A nanobody against a bacterial Dabb family protein

The surface this nanobody covers on its target, a bacterial Dabb family protein, is mostly helical. It mixes small and branched hydrophobic side chains with histidines, glutamines and a few charges.

Target sequence: MIKHIVFFKLSEDGMNQKDEIVNKLNNLKNEIDFIVDLEVGLNFAQEDRACDISLIVILNSKEDLEAYAVHDKHIPVVQFIKQYATESKVVDYEVK

Starting nanobody: QVKLQESGGGLVQPGGSLRLSCASSVPISRILAVGWYRQAPGKQRELVAGIEISGTTTYADSVKGRFTISRDDAKNTVFLQMNSLTTEDTAVYYCNALRLRSFLEYDYWGQGTQVTVSS

Structure prediction before any mutation:
Amino acid sequence: MIKHIVFFKLSEDGMNQKDEIVNKLNNLKNEIDFIVDLEVGLNFAQEDRACDISLIVILNSKEDLEAYAVHDKHIPVVQFIKQYATESKVVDYEVK
Amino acid sequence: QVKLQESGGGLVQPGGSLRLSCASSVPISRILAVGWYRQAPGKQRELVAGIEISGTTTYADSVKGRFTISRDDAKNTVFLQMNSLTTEDTAVYYCNALRLRSFLEYDYWGQGTQVTVSS
Repeated sequence: MIKHIVFFKLSEDGMNQKDEIVNKLNNLKNEIDFIVDLEVGLNFAQEDRACDISLIVILNSKEDLEAYAVHDKHIPVVQFIKQYATESKVVDYEVK
Repeated sequence: QVKLQESGGGLVQPGGSLRLSCASSVPISRILAVGWYRQAPGKQRELVAGIEISGTTTYADSVKGRFTISRDDAKNTVFLQMNSLTTEDTAVYYCNALRLRSFLEYDYWGQGTQVTVSS
């Protein structure tokens, strides 16, 4: 099993769009049938190193991670978020 | 590393046209999506137009019918044809490319090209 974890920092205007970003990310679970599980979180702690949104996607394989990345439902969400994200960081790892 | 080079910006009068180019250092047939974004001073960055590897296009409502995004795989270039320009279209225009490499999704930004619509 694969965990795909992404953290986003948002612009000031992007903070006004956080609920729509969360909704678009949550909807990916309904639109991409090989997603095992998906979680979106909003950060509540204020500190210099904090990001604003977390995404955790659980997939069965590295092949499914590649299929997720190129999926026609995923790409528009990425392009939407790029209007508001000033930074994104990713960790991908295998879980037995 | 993917390098993107934008060109075609400049000064144009209202009602005029410009064609922006985003040239890629790698075959665009291997790029998942290209998006044109714009940002005016003090404004939020806005997705203007996007084209996916499948050929699917998207447009912001503010540019529908006036702008056309296209790709030419032989030239490794994505174009943005901008017609019927108004002063509200004045901004720096950036191209962004999404590429998949060995399970990792990478995005790349151009340096931007200035478009100024002024009488």

Residues are numbered sequentially along each chain, not by an antibody scheme. Every structure and effect here is a computed prediction, untested by experiment. Each mutant is built on the baseline, the best design so far, and mutations are always in the binder.

Does E52Y, in CDR2, give better affinity than the starting nanobody has? Yes, predicted affinity improves. The start has no reliable pose, whereas the new Tyr52 rests against the target's Ile75 and Pro76. An aromatic ring plausibly suits this hydrophobic pair better than a carboxylate does. E52Y enters the baseline.

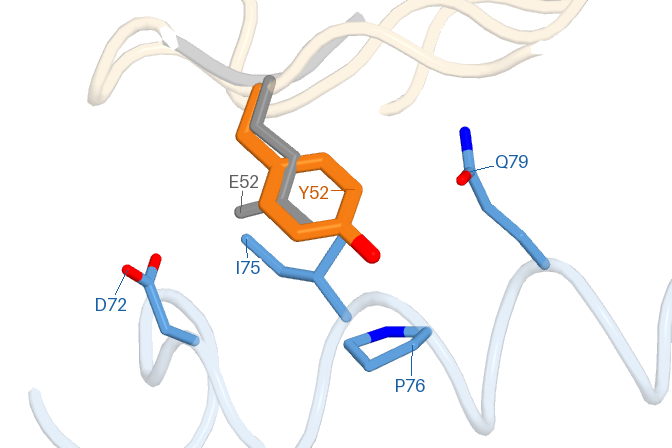
E52Y beside target Asp72, Ile75, Pro76 and Gln79, with the old side chain gray, the new one orange and the target's residues blue. Only one of the repeated predictions is pictured each time, with dashes for its possible hydrogen bonds; only those that persist from model to model count as bonds in the text.

Does E105Y, in CDR3, leave binding unchanged? No, predicted binding goes up. Glu105 only grazes the target's His74 and Val78. Tyr105 lies against both and against Ala69, hydrogen bonding to His74 and the Ala69 backbone, while its own backbone bonds to target Lys82. A ring with a polar tip seems to serve both sides of this mixed patch. Although framework Tyr37 loses its contacts, E105Y is carried forward.

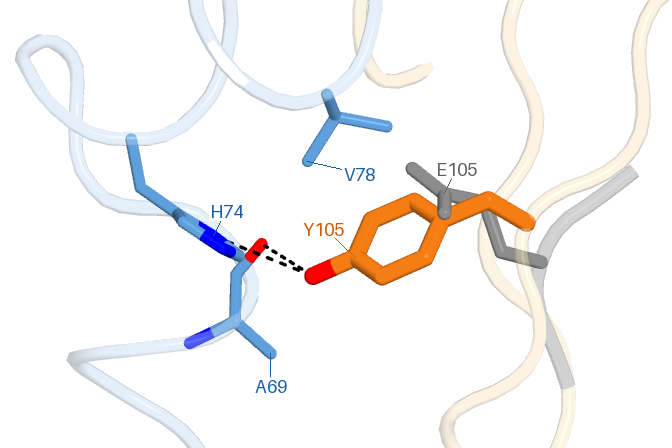
E105Y near target Ala69, His74 and Val78, with the old binder laid onto the new pose.

Should T56E and T58Y, both in CDR2, go into an affinity-maturation round? No, together they are predicted to undermine binding severely. Thr56 hydrogen bonds to the target's Asp72, and Glu56 replaces that bond with a nearby like charge. Position 58 makes no lasting contact with either side chain. Repulsion is a likely culprit, though the pair cannot apportion the blame.

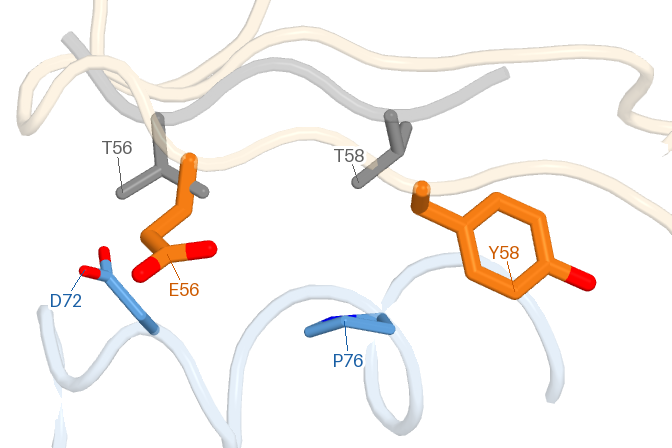
T56E and T58Y with target Asp72 and Pro76.

Does pairing S54G with T58Y help or hurt? It hurts the prediction badly, leaving no dependable pose. The binder's Ser54 also hydrogen bonds to target Asp72, and glycine has no hydroxyl to offer. Again, two things have changed at once.

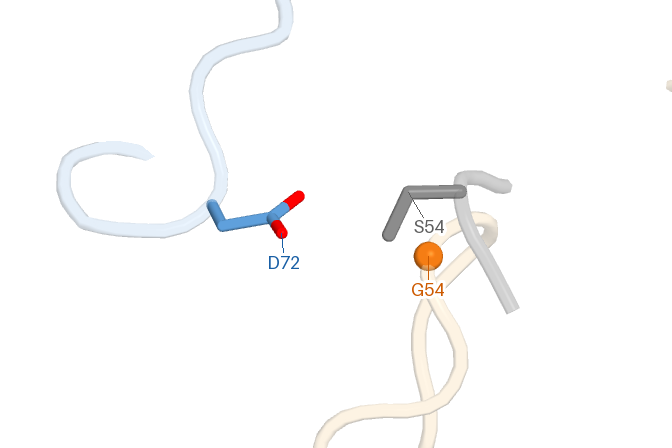
S54G next to target Asp72.

Does T58Y alone give better affinity than the baseline has? No, predicted affinity is poorer. Neither residue holds a steady contact, and the binder's Leu98 even gains one with target Lys82, so the contacts do not explain the loss. It is smaller than in either double mutant, suggesting that T56E and S54G each add harm.

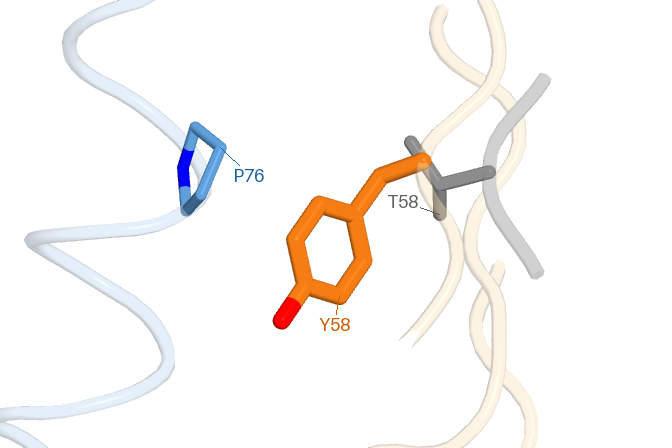
T58Y near target Pro76.

Does S54D with L100Y leave binding unchanged? No, modelled binding falls sharply. In CDR3, Tyr100 extends the leucine's contact with target Ala69 to Glu66 and Val70. But Asp54 sets a negative charge beside target Asp72, and the bonds to it from binder positions 54 and 56 both disappear. That disruption probably outweighs any extra packing.

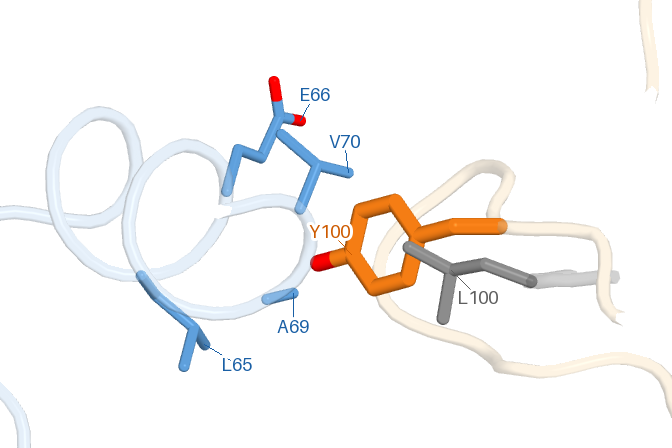
L100Y among target Leu65, Glu66, Ala69 and Val70.

Should Y52E and F103H go forward for maturation? No, they seem to weaken predicted binding. Glu52 keeps the target's Ile75 but loses Asp72 and Pro76, and the binder's Ser54 and Thr56 stop bonding to Asp72. In CDR3, His103 retains the phenylalanine's contacts with target Leu65 and Glu66 but not Ala69. Either mutation could contribute, though the result agrees with the earlier gain from replacing Glu52.

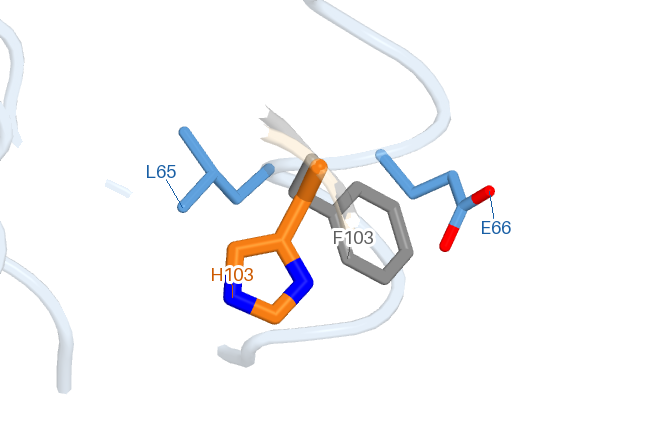
F103H by target Leu65 and Glu66, with the old binder laid onto the new pose.

Do S54A and L98K help or hurt? They hurt greatly in the model, which finds no convincing pose. Alanine removes the hydroxyl that bonds to target Asp72, and lysine puts a charge where CDR3's Leu98 touches target Val78. Both are plausible costs, and this mutant cannot separate them.

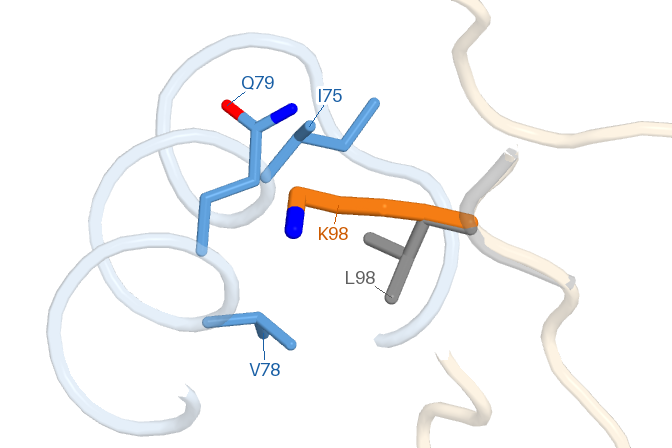
L98K near target Ile75, Val78 and Gln79, with the mutant laid onto the earlier design's pose.

Does the combination L32I, Y52T, S54D and D107A improve on the baseline's affinity? No, predicted affinity is far poorer, and the pose becomes uncertain. All four sites touch the target: CDR1's Leu32 at Val70 and Ile75, Tyr52 at Asp72, Ile75 and Pro76, Ser54 at Asp72, and CDR3's Asp107 at Lys82. Placing an acid at 54 is again suspect, but no mutation is isolated.

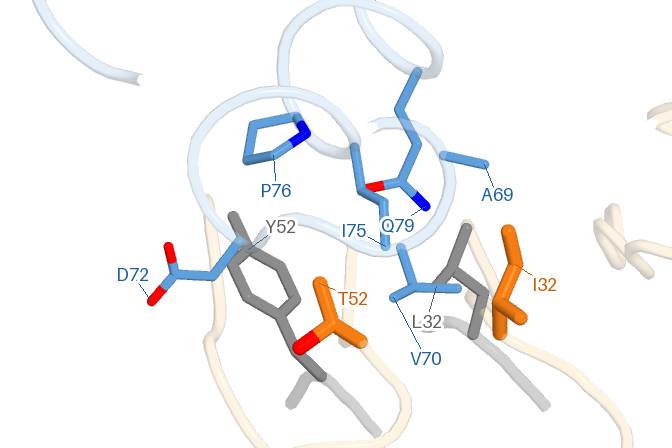
L32I and Y52T with target Ala69, Val70, Asp72, Ile75, Pro76 and Gln79.

Does S54G by itself leave binding unchanged? No, predicted binding drops steeply, with no reliable pose remaining. Here the cause is a single mutation. In this baseline, the loop appears to depend on Ser54, whether for its bond to target Asp72 or because glycine makes the backbone more flexible.

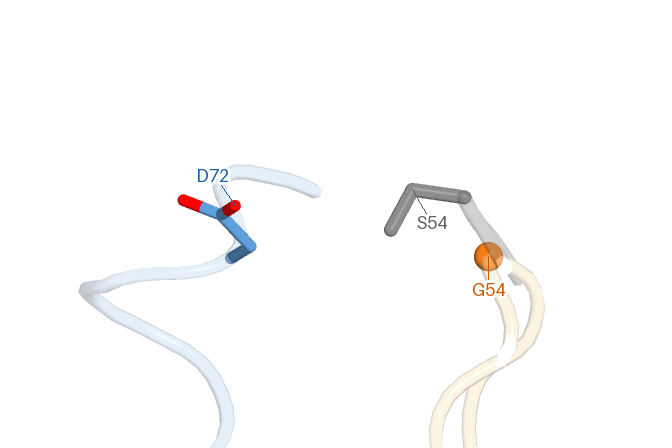
S54G alongside target Asp72.

Should T56R join a maturation round? No, it is expected to damage binding heavily. A positive charge might seem a natural partner for target Asp72, yet replacing Thr56, which both touches and bonds to it, leaves no trustworthy pose. Since glutamate also fares poorly here, the site probably needs a short hydrogen bonding side chain more than any charge.

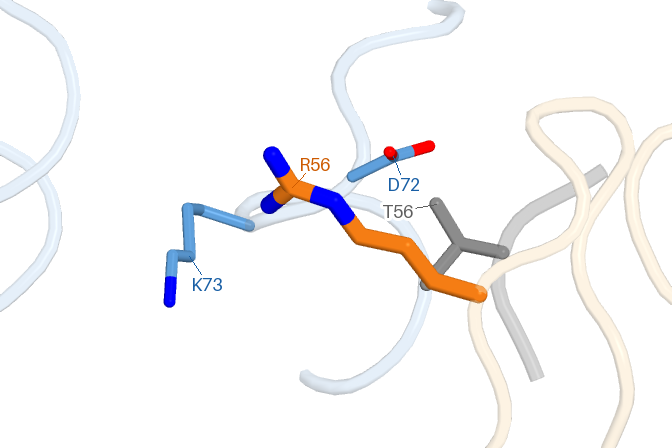
T56R near target Asp72 and Lys73.

Do A33V, F103Y, L104I and Y105F together help or hurt? They hurt predicted binding a great deal, and no firm pose emerges. The binder's Ala33 and Leu104 have only glancing contacts, while Phe103 lies against target Leu65, Glu66 and Ala69. Phe105 lacks the hydroxyl available for bonding to target Ala69 and His74, an attractive explanation, though any of these conservative changes might matter.

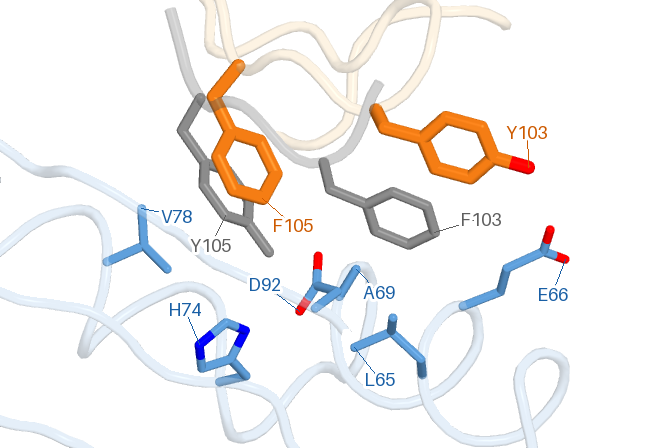
Y105F and F103Y with target Leu65, Glu66, Ala69, His74, Val78 and Asp92, the mutant laid onto the earlier design's pose.

Does the set Y52T, S54G, T58Y and F103R give better affinity than the baseline has? Yes, predicted affinity is better. Thr52 now hydrogen bonds to target Asp72 while still touching Ile75, and Gly54 only brushes Asp72. Tyr58 reaches the target's Pro76 and Gln79, and framework Gln44 and Leu47 meet its Asp13 and Gln83. Arg103 gives up most of the phenylalanine's packing, and Tyr105 loses its bond to target His74.

S54G and T58Y each lowered the prediction alone, so context matters. Perhaps Thr52 takes over the serine's job and lets the binder settle differently, but no one mutation can claim the gain. All four enter the baseline.

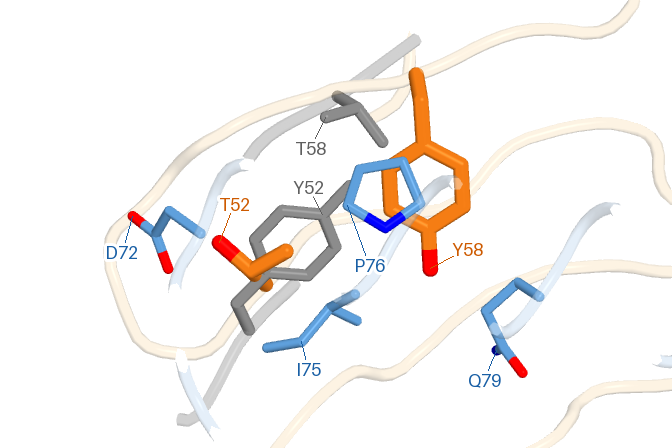
Y52T and T58Y with target Asp72, Ile75, Pro76 and Gln79.

Does L104E, in CDR3, leave binding unchanged? No, computed binding goes up. Neither side chain steadily touches the target, although the binder's Tyr58 gains a hydrogen bond to target Gln79. The effect is presumably indirect, perhaps because glutamate suits an exposed position better. L104E is kept.

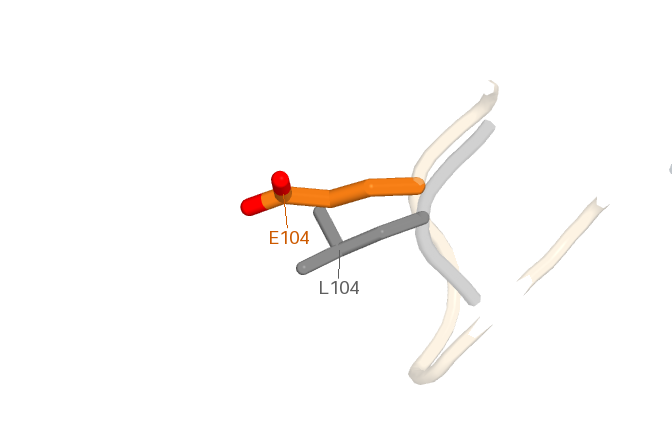
L104E, with no target residue close enough to be drawn.

Should G54Y and R99V go into the maturation round? Yes, they seem to boost predicted binding. Gly54 offers only a backbone bond to target Asp72, whereas Tyr54 lies against Asp72 and Ile75 and bonds to the Val70 backbone. Position 99, in CDR3, has no steady contact before or after. The contacts point to the tyrosine, but the gain belongs to the pair, and both are carried forward.

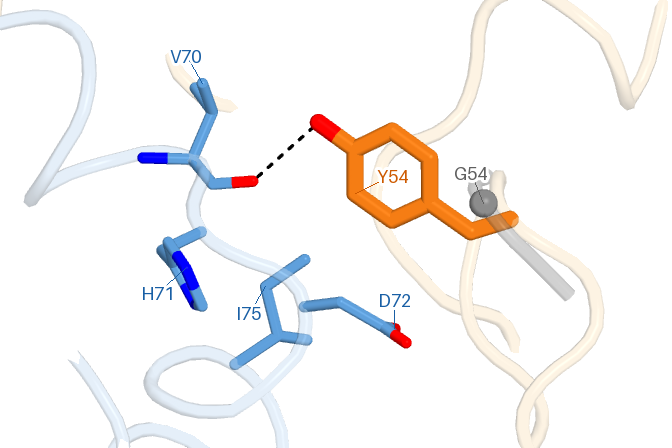
G54Y with target Val70, His71, Asp72 and Ile75.

Does Y54S help or hurt? Neither, as predicted binding is about the same. Serine gives up the ring's contacts but hydrogen bonds directly to target Asp72, while framework contacts rearrange around target Gln83 and Tyr84. The ring is evidently dispensable, and a hydroxyl that finds a partner may be enough. The baseline keeps Tyr54.

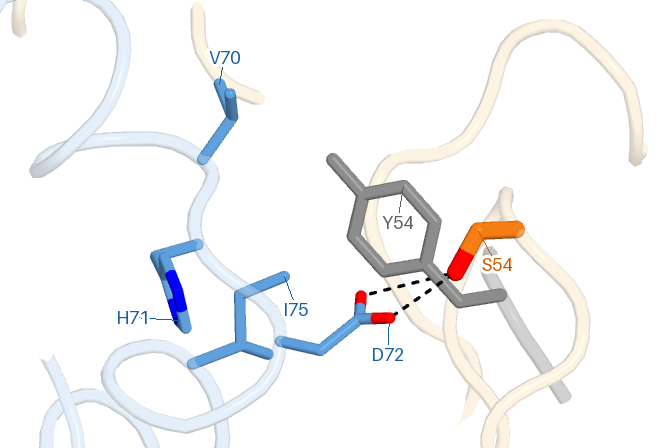
Y54S with target Val70, His71, Asp72 and Ile75.

Does Y105I give better affinity than the baseline has? No, modelled affinity is poorer. Tyr105 bonds to the backbone of target Ala69 and rests on Val78, while isoleucine only skims Ala69. Hydrophobic character alone seems insufficient without the tyrosine's reach and polar tip.

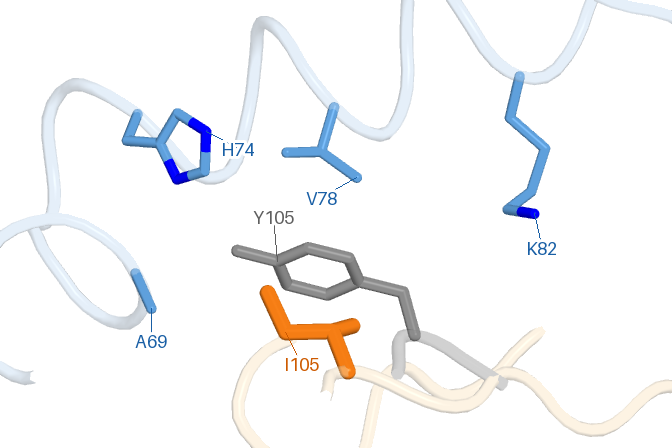
Y105I near target Ala69, His74, Val78 and Lys82.

Does Y58D leave binding unchanged? Yes, predicted binding is essentially unchanged. Asp58 loses the tyrosine's packing and hydrogen bond at target Gln79 and scarcely reaches Pro76, while the binder's Ala33 picks up contact with Gln79. A well connected side chain can apparently still be replaceable. Tyr58 stays in the baseline.

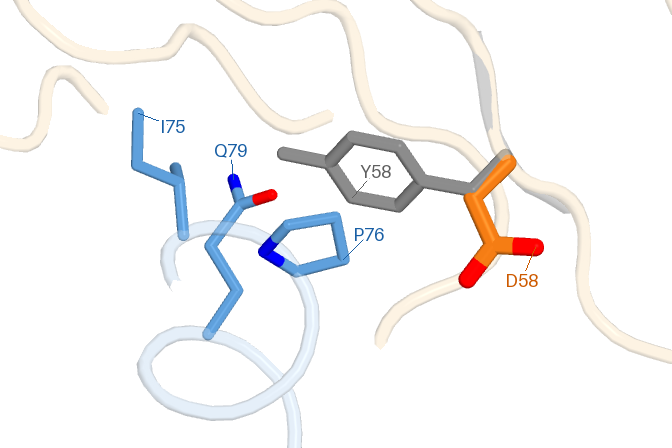
Y58D with target Ile75, Pro76 and Gln79.

Should Y105M go forward for maturation? No, it is predicted to undermine binding severely. Methionine loses the bond to target Ala69 and the packing on Val78, making only faint contact with Ala69 and Lys82. New interactions elsewhere, including a salt bridge from binder Arg103 to target Glu66, do not appear to compensate. A flexible chain seems a poor substitute for the hydroxyl-bearing ring.

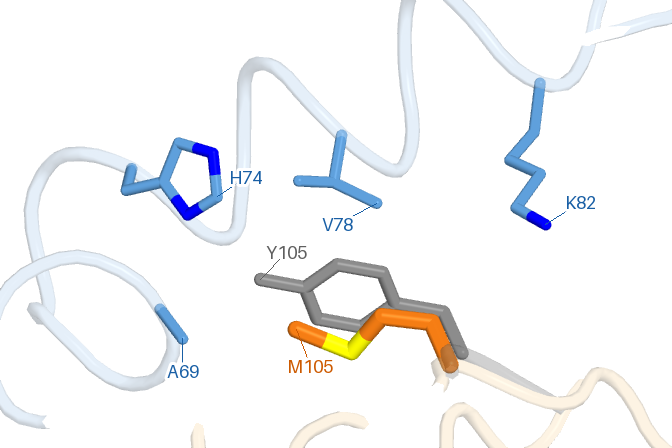
Y105M near target Ala69, His74, Val78 and Lys82.

The best design overall is the baseline reached with G54Y and R99V. Relative to the start, it carries E52T, S54Y, T58Y, R99V, F103R, L104E and E105Y. It is predicted to bind far better, with a confidently modelled interface.

Final nanobody: QVKLQESGGGLVQPGGSLRLSCASSVPISRILAVGWYRQAPGKQRELVAGITIYGTTYYADSVKGRFTISRDDAKNTVFLQMNSLTTEDTAVYYCNALVLRSREYYDYWGQGTQVTVSS

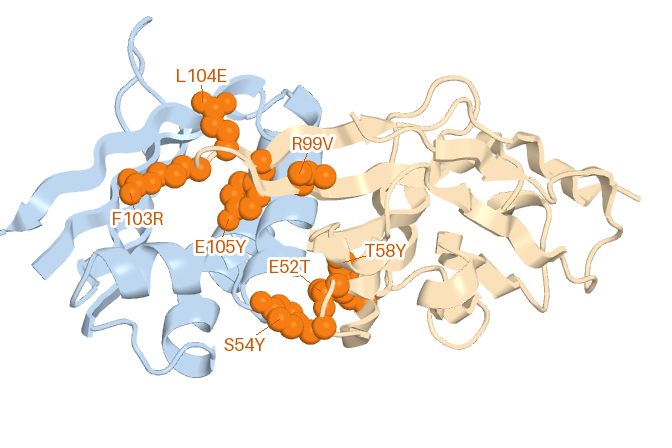
The whole final complex, with the target pale blue, the binder pale orange and side chains that differ from the start as orange spheres.

So what does this target want from a binder? The predictions favor neutral hydrogen bond donors in CDR2 around target Asp72: threonine at 56, threonine at 52 in the final setting, and tyrosine or serine at 54. In CDR3 they favor tyrosine at 105, bonding to the backbone of target Ala69 and covering Val78. Supporting contacts, not tested singly, come from binder Leu32 on target Val70 and Ile75, Leu98 on Gln79 and Lys82, a salt bridge from Asp107 to Lys82, and framework Gln44 and Leu47 on Asp13 and Gln83. Binder position 58 accepts tyrosine or aspartate in the final design, and 104 prefers glutamate to leucine.

The predictions argue against acids at binder positions 52, 54 and 56, arginine at 56, and glutamate, isoleucine or methionine at 105. They also discourage removing the hydroxyl at 54 unless the neighboring residues change with it.